# A nanobody against a YlxR family protein, substitution by substitution

The starting design is a 114-residue nanobody (VHH) that lies against a YlxR family protein from Solirubrobacterales, using all three of its binding loops (CDRs) and one face of its framework. Nothing here has been made or assayed: structures and outcomes alike are computed predictions.

Target sequence: MRTCAGCGRRAPRADLHRFARVNGALVPDPAAVLPGRGAWLHESQQCFAAAVSRRGFQRAFRGPVHIPQNIVDSTHTWPRSASTS

Starting nanobody: DVQLQESGGGLVQAGGSLRLSCAASGSLDDYWYAGWWRQAPGKEREFVARISRSGSTLLADSVKGRFTISIDSAENTLALQMNRLKPEDTAVYYCFAVDSSVYWGQGTQVTVSS

Here is the predicted structure of the unmutated complex.
């Protein structure tokens, strides 16, 4: 179980997309193979936007993180809302 | 410069099957994810499916149990197997691939007649 950095609800890690922080920047880690602390969220545009607006990534990493524009752009390929909604 | 080319669309009767393919000029193994969106006439684009580098998949609820997404590494193609097709699956299907950039195909028409 992990807490979604966007909506704050707990879910099995299998239902969540992982991000890592590498050199201070957010990096997608959908296979959950990168070392270090992770940020987990539902793979939806809604939850990504919530994580940004509510500083959910900063809370998950316990510190600052830069969100590169190409990462923001890549989330536009995600479903608009979580698949169970 | 990465190019994606869809193929395999066409006209099929309800209950039938189609297999879409998306050929990529770069290795699909290098992308974070690849997948499909679709857009029916007069409707917003909707997510269909994606597959990650590790092989994990995500499908829209409307297609779970009917569609399967896969990568054929030997052919360097992304595939979408569509079974038990319904008229509401009628749409233009777009493949996409994501690394540090986002790449989209031109789309292929799927028409499901009742």

Residues are numbered sequentially along each chain, not by an antibody scheme. In the binder's CDR1, Trp32 rests against target Pro28 and Ile71, while Tyr33 hydrogen-bonds to target His17 and touches Pro30. In CDR2, Ser52 and Ser54 meet target Pro30 and Ala31 respectively, Arg50 forms a salt bridge with target Glu43, and Leu58 lies against target Glu43 and Pro79.

CDR3 faces a helical stretch of the target. Phe96, Val98 and Val102 between them cover target Ser74 and Thr77, and the backbone of Ser100 hydrogen-bonds to target Asn70. Framework residues Trp37, Glu44, Arg45, Phe47 and Trp104 gather around target Thr77, Pro79 and Arg80.

Every substitution is in the binder. Each variant is compared with the baseline, meaning the best design so far.

## p.Val98Tyr

Against the target, the p.Val98Tyr variant is predicted to perform far worse than the baseline. Val98 in CDR3 fits against target Ser74 and Thr77, but with tyrosine the model cannot place the binder reliably. A plausible reading is that a spot suited to a short, branched side chain cannot take a phenol ring. Valine stays.

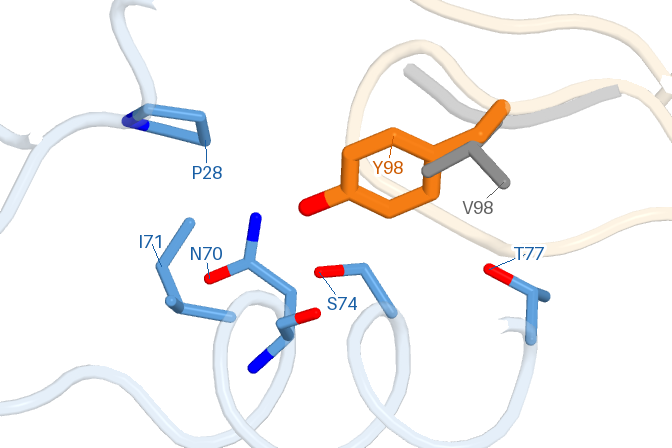
The p.Val98Tyr variant is laid onto the baseline pose near target Ser74 and Thr77, with the old side chain gray, the new one orange and target residues blue. Here and below, any dashes link polar atoms that lie close in one sampled model; the text counts only contacts that most of the models share.

## p.Val98Gln

Grafting p.Val98Gln onto the baseline greatly loosens its predicted grip on the target. Again, no dependable pose emerges to show what replaces valine's contacts with target Ser74 and Thr77. Glutamine is slimmer than tyrosine, but both are longer and more polar than valine, which suggests a preference for something compact and nonpolar. The baseline is unchanged.

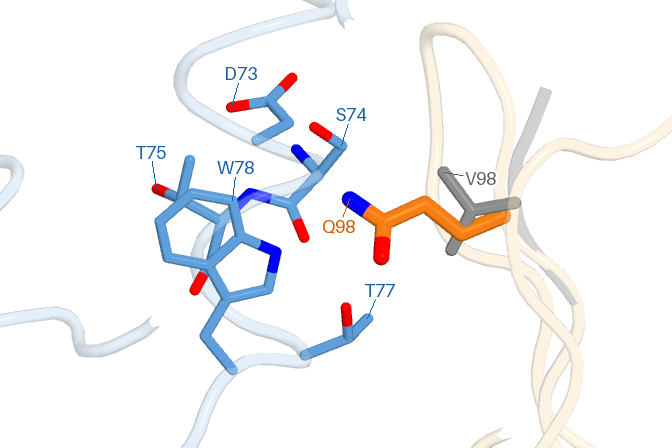
The p.Val98Gln variant is overlaid on the baseline pose beside target Ser74, Thr77 and Trp78.

## p.Leu58Tyr

The model says p.Leu58Tyr severely weakens the interface. Leu58 in CDR2 lies against target Glu43 and Pro79, whereas the tyrosine variant has no well-defined docking. Aromatic rings often stack well on proline, but this one may be too large or rigid for the space. Leucine is retained.

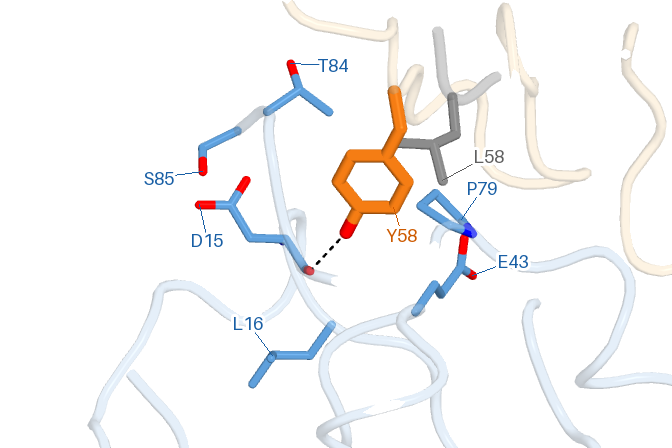
The p.Leu58Tyr substitution is shown with target residues including Glu43 and Pro79.

## p.Tyr33Ile

Predicted binding after p.Tyr33Ile is far worse than that of the baseline. Tyr33 in CDR1 both hydrogen-bonds to target His17 and presses against His17 and Pro30. Isoleucine remains hydrophobic but offers neither a hydroxyl nor a flat ring. Either loss could explain why the binder's placement becomes uncertain, and the substitution is dropped.

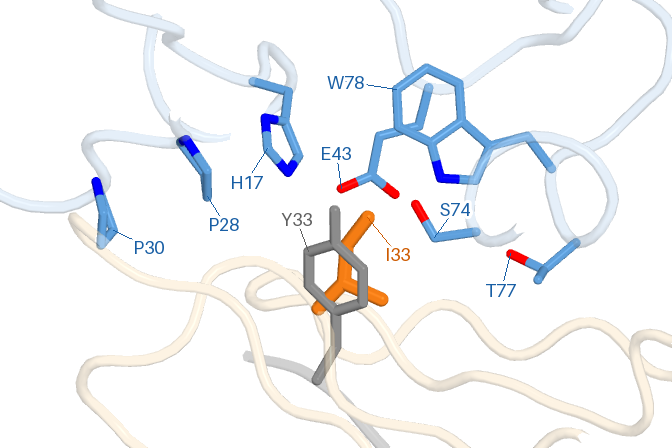
The p.Tyr33Ile substitution appears among target His17, Pro30 and Trp78.

## p.Val102Gly

The p.Val102Gly variant is computed to perform far worse than the baseline. Val102 in CDR3 touches target Ser74, and without its side chain the model finds no convincing arrangement of the complex. Glycine removes packing surface and also frees the backbone, so the cost may come from the lost contact, a floppier loop, or both. Val102 stays.

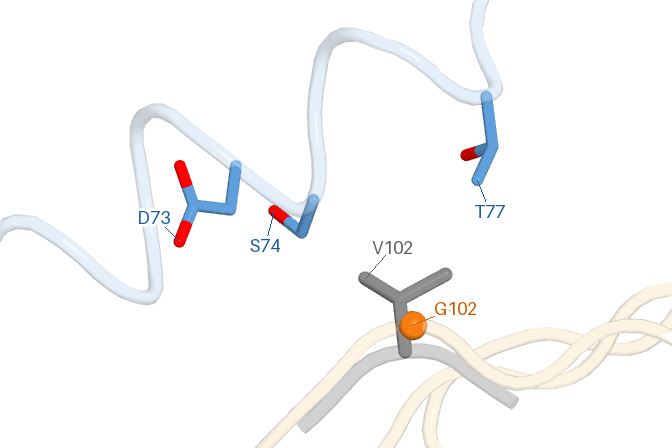
The p.Val102Gly variant is laid onto the baseline pose next to target Asp73, Ser74 and Thr77.

## p.Arg53Ile

Adding p.Arg53Ile to the baseline improves its predicted grip. Arg53 in CDR2 has no consistent contact with the target, while isoleucine just grazes target Pro30 and Ala31. Elsewhere, binder Val102 gains a contact with target Thr77.

Proline and alanine offer no charge for arginine to pair with, so a nonpolar neighbor probably suits them better, although such light contact is only a partial explanation. This variant becomes the baseline.

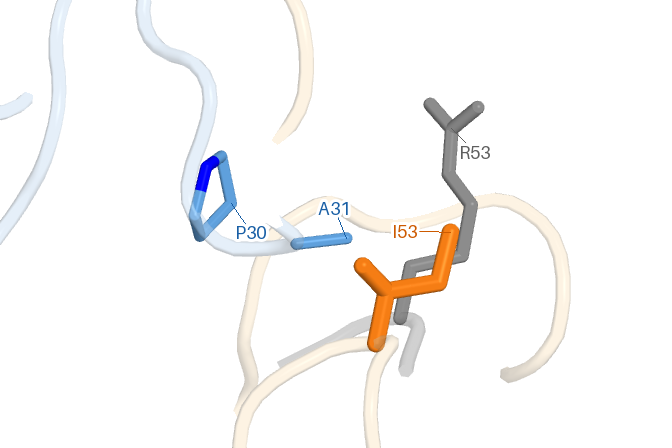
The p.Arg53Ile substitution is shown beside target Pro30 and Ala31.

## p.Leu58Tyr on the Ile53 baseline

According to the model, p.Leu58Tyr sharply weakens this interface too. Leucine still meets target Glu43 and Pro79, and tyrosine again leaves the docking unresolved. The same result on two backgrounds supports the idea of a poor local fit. The baseline keeps Leu58.

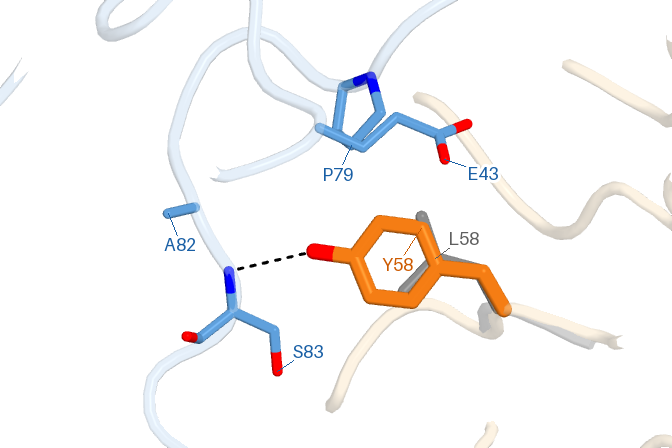
The p.Leu58Tyr substitution is drawn with target Glu43, Pro79, Ala82 and Ser83.

## p.Ser54Gly/p.Leu58Ile/p.Ser100His

Modelled binding after p.Ser54Gly/p.Leu58Ile/p.Ser100His is better than that of the baseline. In CDR2, Gly54 only brushes target Ala31, where serine sits more firmly, and Ile58 keeps leucine's contact with target Glu43 but gives up Pro79. In CDR3, Ser100 has only a faint contact with target Asn70 in this baseline, whereas His100 makes a backbone hydrogen bond to it.

That bond uses the main chain, so histidine may help by positioning the loop. No single substitution can take the credit, however, and all three are carried forward.

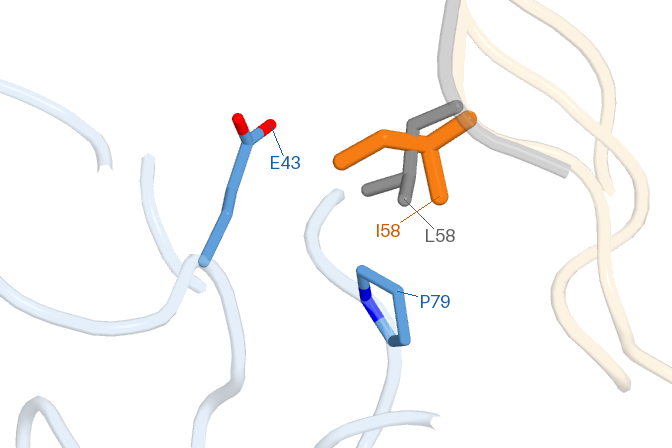
The p.Leu58Ile substitution is shown with target Glu43 and Pro79.

## p.Tyr33Ser/p.Phe96Asn/p.His100Arg

The p.Tyr33Ser/p.Phe96Asn/p.His100Arg variant is expected to perform far worse than the baseline. Beforehand, binder Tyr33 engages target His17, Pro30 and Trp78, binder Phe96 covers target Thr77, and binder His100 bonds to target Asn70. Afterward, there is no trustworthy pose to inspect. Trading two aromatic rings for small polar groups plausibly hollows out the interface, but the arginine could also contribute. None of these substitutions is kept.

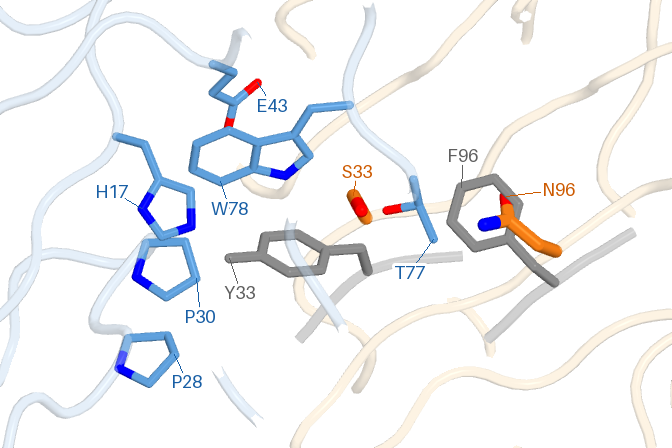
The p.Tyr33Ser/p.Phe96Asn substitutions appear with target His17, Pro30, Thr77 and Trp78.

## p.Ser52Ala

Grafting p.Ser52Ala onto the baseline tightens its computed grip. Ser52 in CDR2 by now only skims target Pro30. Alanine settles against that proline, and so does the neighboring binder residue Ile53. Removing a hydroxyl, which is costly to bury without a partner, probably lets the loop sit closer to the nonpolar ring. Ala52 joins the baseline.

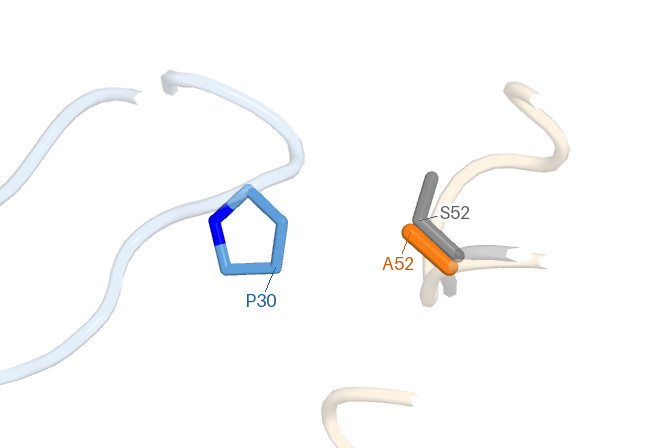
The p.Ser52Ala substitution is shown next to target Pro30.

## p.Trp32Val

The model says p.Trp32Val strengthens the interface. Trp32 in CDR1 touches target Pro28 and Ile71, while valine keeps Pro28 and exchanges Ile71 for Pro30. Farther away, binder Glu44 regains the salt bridge to target Arg80 seen in the starting design, and binder Val98 loses contact with target Thr77.

These distant changes suggest that the smaller side chain lets the whole nanobody reseat, so a larger hydrophobic residue is not automatically the better one. Val32 is carried forward.

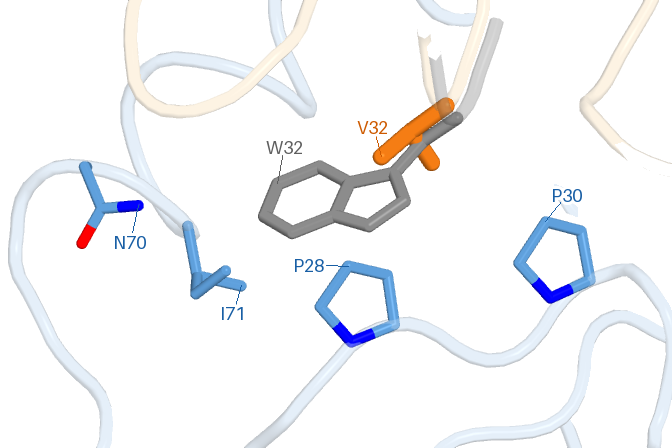
The p.Trp32Val substitution is drawn with target Pro28, Pro30, Asn70 and Ile71.

## p.Arg50Lys

Predicted binding after p.Arg50Lys is far worse than that of the baseline. Like arginine at this CDR2 position, lysine forms a salt bridge with target Glu43, and it even adds packing against target Glu43 and Trp78. The contacts therefore do not explain the loss. Arginine's flat guanidinium group may offer a hydrogen-bonding geometry that lysine's amine cannot match. Arg50 stays.

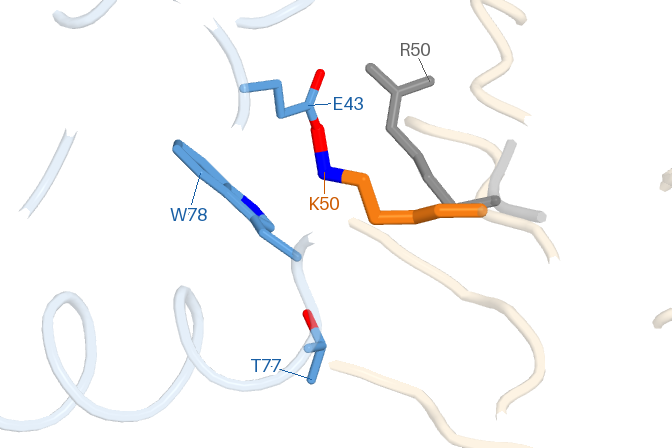
The p.Arg50Lys substitution is shown with target Glu43, Thr77 and Trp78.

## p.His100Phe

Against the target, the p.His100Phe variant is predicted to perform on par with the baseline. His100 in CDR3 now leans on target Asn70 and hydrogen-bonds to it through both backbone and side chain. Phenylalanine keeps only the packing. Those bonds may add little net benefit, perhaps because water can satisfy the same groups. With no clear gain, the baseline retains histidine.

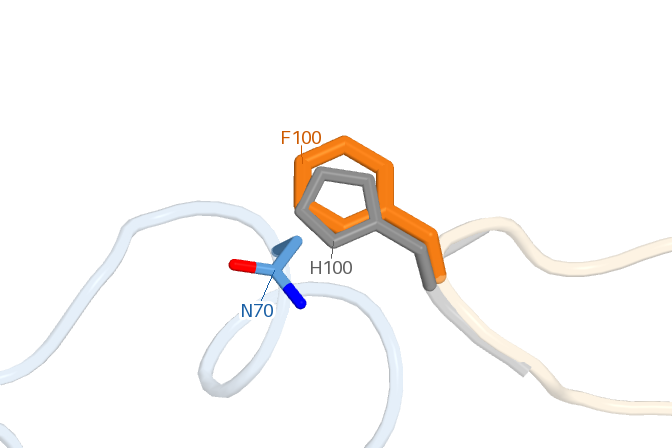
The p.His100Phe substitution appears beside target Asn70.

## p.Gly54Leu

Introducing p.Gly54Leu greatly loosens the baseline's modelled grip. Leucine makes fuller contact with target Ala31 than glycine does, but binder Ile53 comes away from target Pro30. The added bulk may push CDR2 outward or disfavor a loop shape open to smaller residues. A new contact can thus come at a neighbor's expense, and Gly54 is kept.

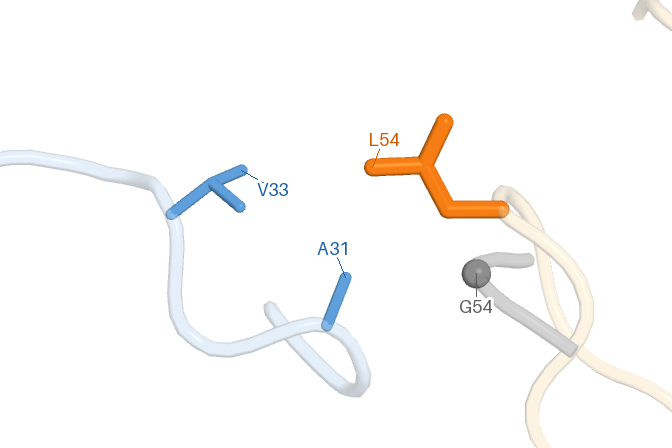
The p.Gly54Leu substitution is shown with the target's Ala31 and Val33.

## p.Tyr33Arg/p.Ile58Met/p.Phe96Met

In the model, p.Tyr33Arg/p.Ile58Met/p.Phe96Met weakens the interface by a wide margin. Binder Arg33 abandons tyrosine's partner, target His17, for a salt bridge with target Glu43 and hydrogen bonds to target Thr77, while lying against Thr77 and Trp78. Binder Met58 keeps target Glu43 and adds Pro79, and binder Met96 still meets target Thr77.

Elsewhere, binder Val32, Trp37 and Ala52 lose their packing against target Pro28, Arg80 and Pro30 respectively. The new polar bonds apparently fail to repay these losses, though no one substitution can be blamed. The baseline stands.

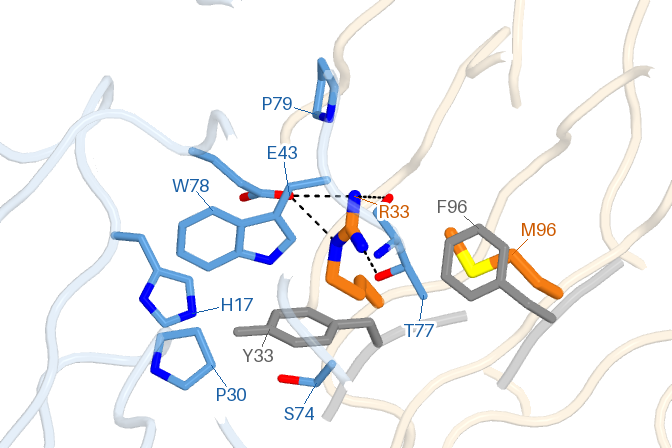
The p.Tyr33Arg/p.Phe96Met substitutions are drawn with target His17, Glu43, Thr77 and Trp78.

## p.Ile53Met

Computed binding after p.Ile53Met is worse than that of the baseline. Ile53 in CDR2 sits against target Pro30, whereas methionine makes only glancing contact with target Pro30 and Ala31. Both side chains are hydrophobic, so the difference probably lies in shape, with the stiffer, branched isoleucine better held against the ring. Isoleucine stays.

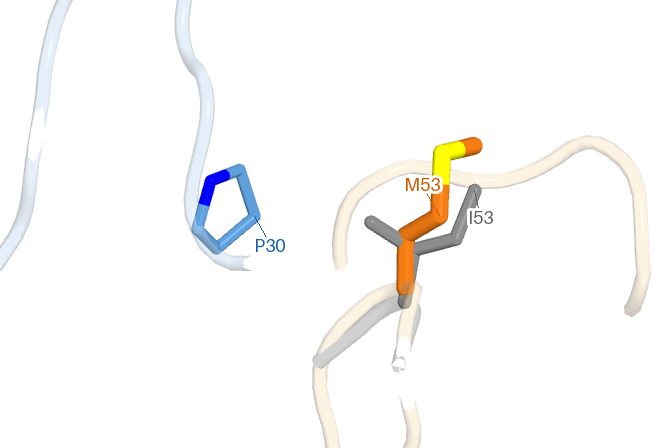
The p.Ile53Met substitution is shown beside target Pro30.

## p.Phe96Thr

The p.Phe96Thr variant is predicted to perform far worse than the baseline. Phe96 in CDR3 covers target Thr77, and with threonine the model cannot settle on a binding mode. The short side chain may fail to reach the target, or may leave nearby binder residues unsupported. Phenylalanine is retained.

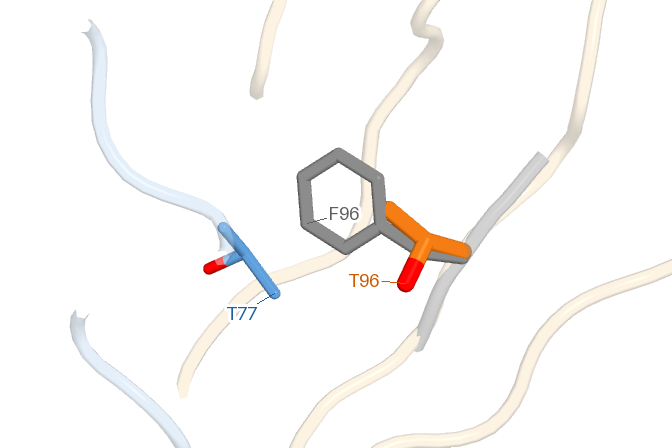
The p.Phe96Thr variant is overlaid on the baseline pose at target Thr77.

## The resulting design

The best design overall carries p.Trp32Val/p.Ser52Ala/p.Arg53Ile/p.Ser54Gly/p.Leu58Ile/p.Ser100His. It is predicted to bind far better than the starting nanobody, and its interface is modelled with confidence.

Final sequence: DVQLQESGGGLVQAGGSLRLSCAASGSLDDYVYAGWWRQAPGKEREFVARIAIGGSTILADSVKGRFTISIDSAENTLALQMNRLKPEDTAVYYCFAVDHSVYWGQGTQVTVSS

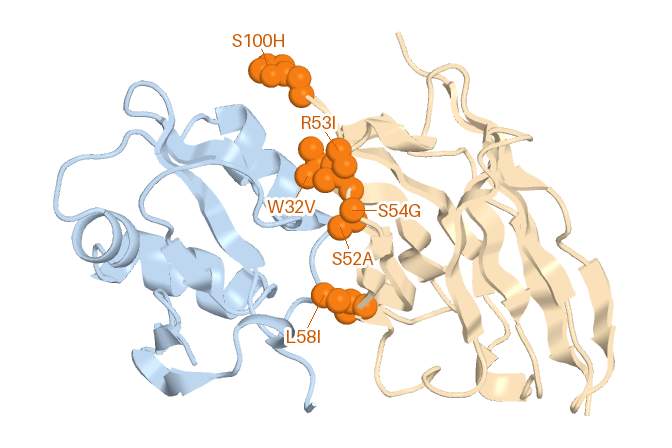
The whole final complex shows the target in pale blue and the binder in pale orange, with side chains that differ from the start as orange spheres.

## What this target wants from a binder

Around the target's Pro28, Pro30 and Ala31, the predictions favor compact, nonpolar binder residues: valine at 32, alanine at 52 and isoleucine at 53. Methionine at 53 fares worse, and leucine in place of glycine at 54 far worse.

They also favor keeping the binder's original anchors. Tyr33 supplies a ring and a hydrogen bond for target His17, Phe96 supplies a broad nonpolar face for target Thr77, and Arg50 pairs with target Glu43, where lysine's matching charge is not enough. Branched aliphatic residues suit binder positions 58, 98 and 102, although Val98 is varied only in the starting design and has no steady contact in the final one. Binder position 100, facing target Asn70, accepts either histidine or phenylalanine.

The framework completes the modelled interface. Its Trp37, Glu44, Arg45 and Phe47 hold the target's Thr77 to Arg80 stretch, and its Asp61 and Lys64 hydrogen-bond to target Ser83, but no variant probes these positions.

The predictions argue against tyrosine at binder position 58, long polar side chains at 98, glycine at 102, and removing the aromatic ring at 33 or 96. Above all, they favor side chains that fit without displacing their neighbors over those that simply add contacts.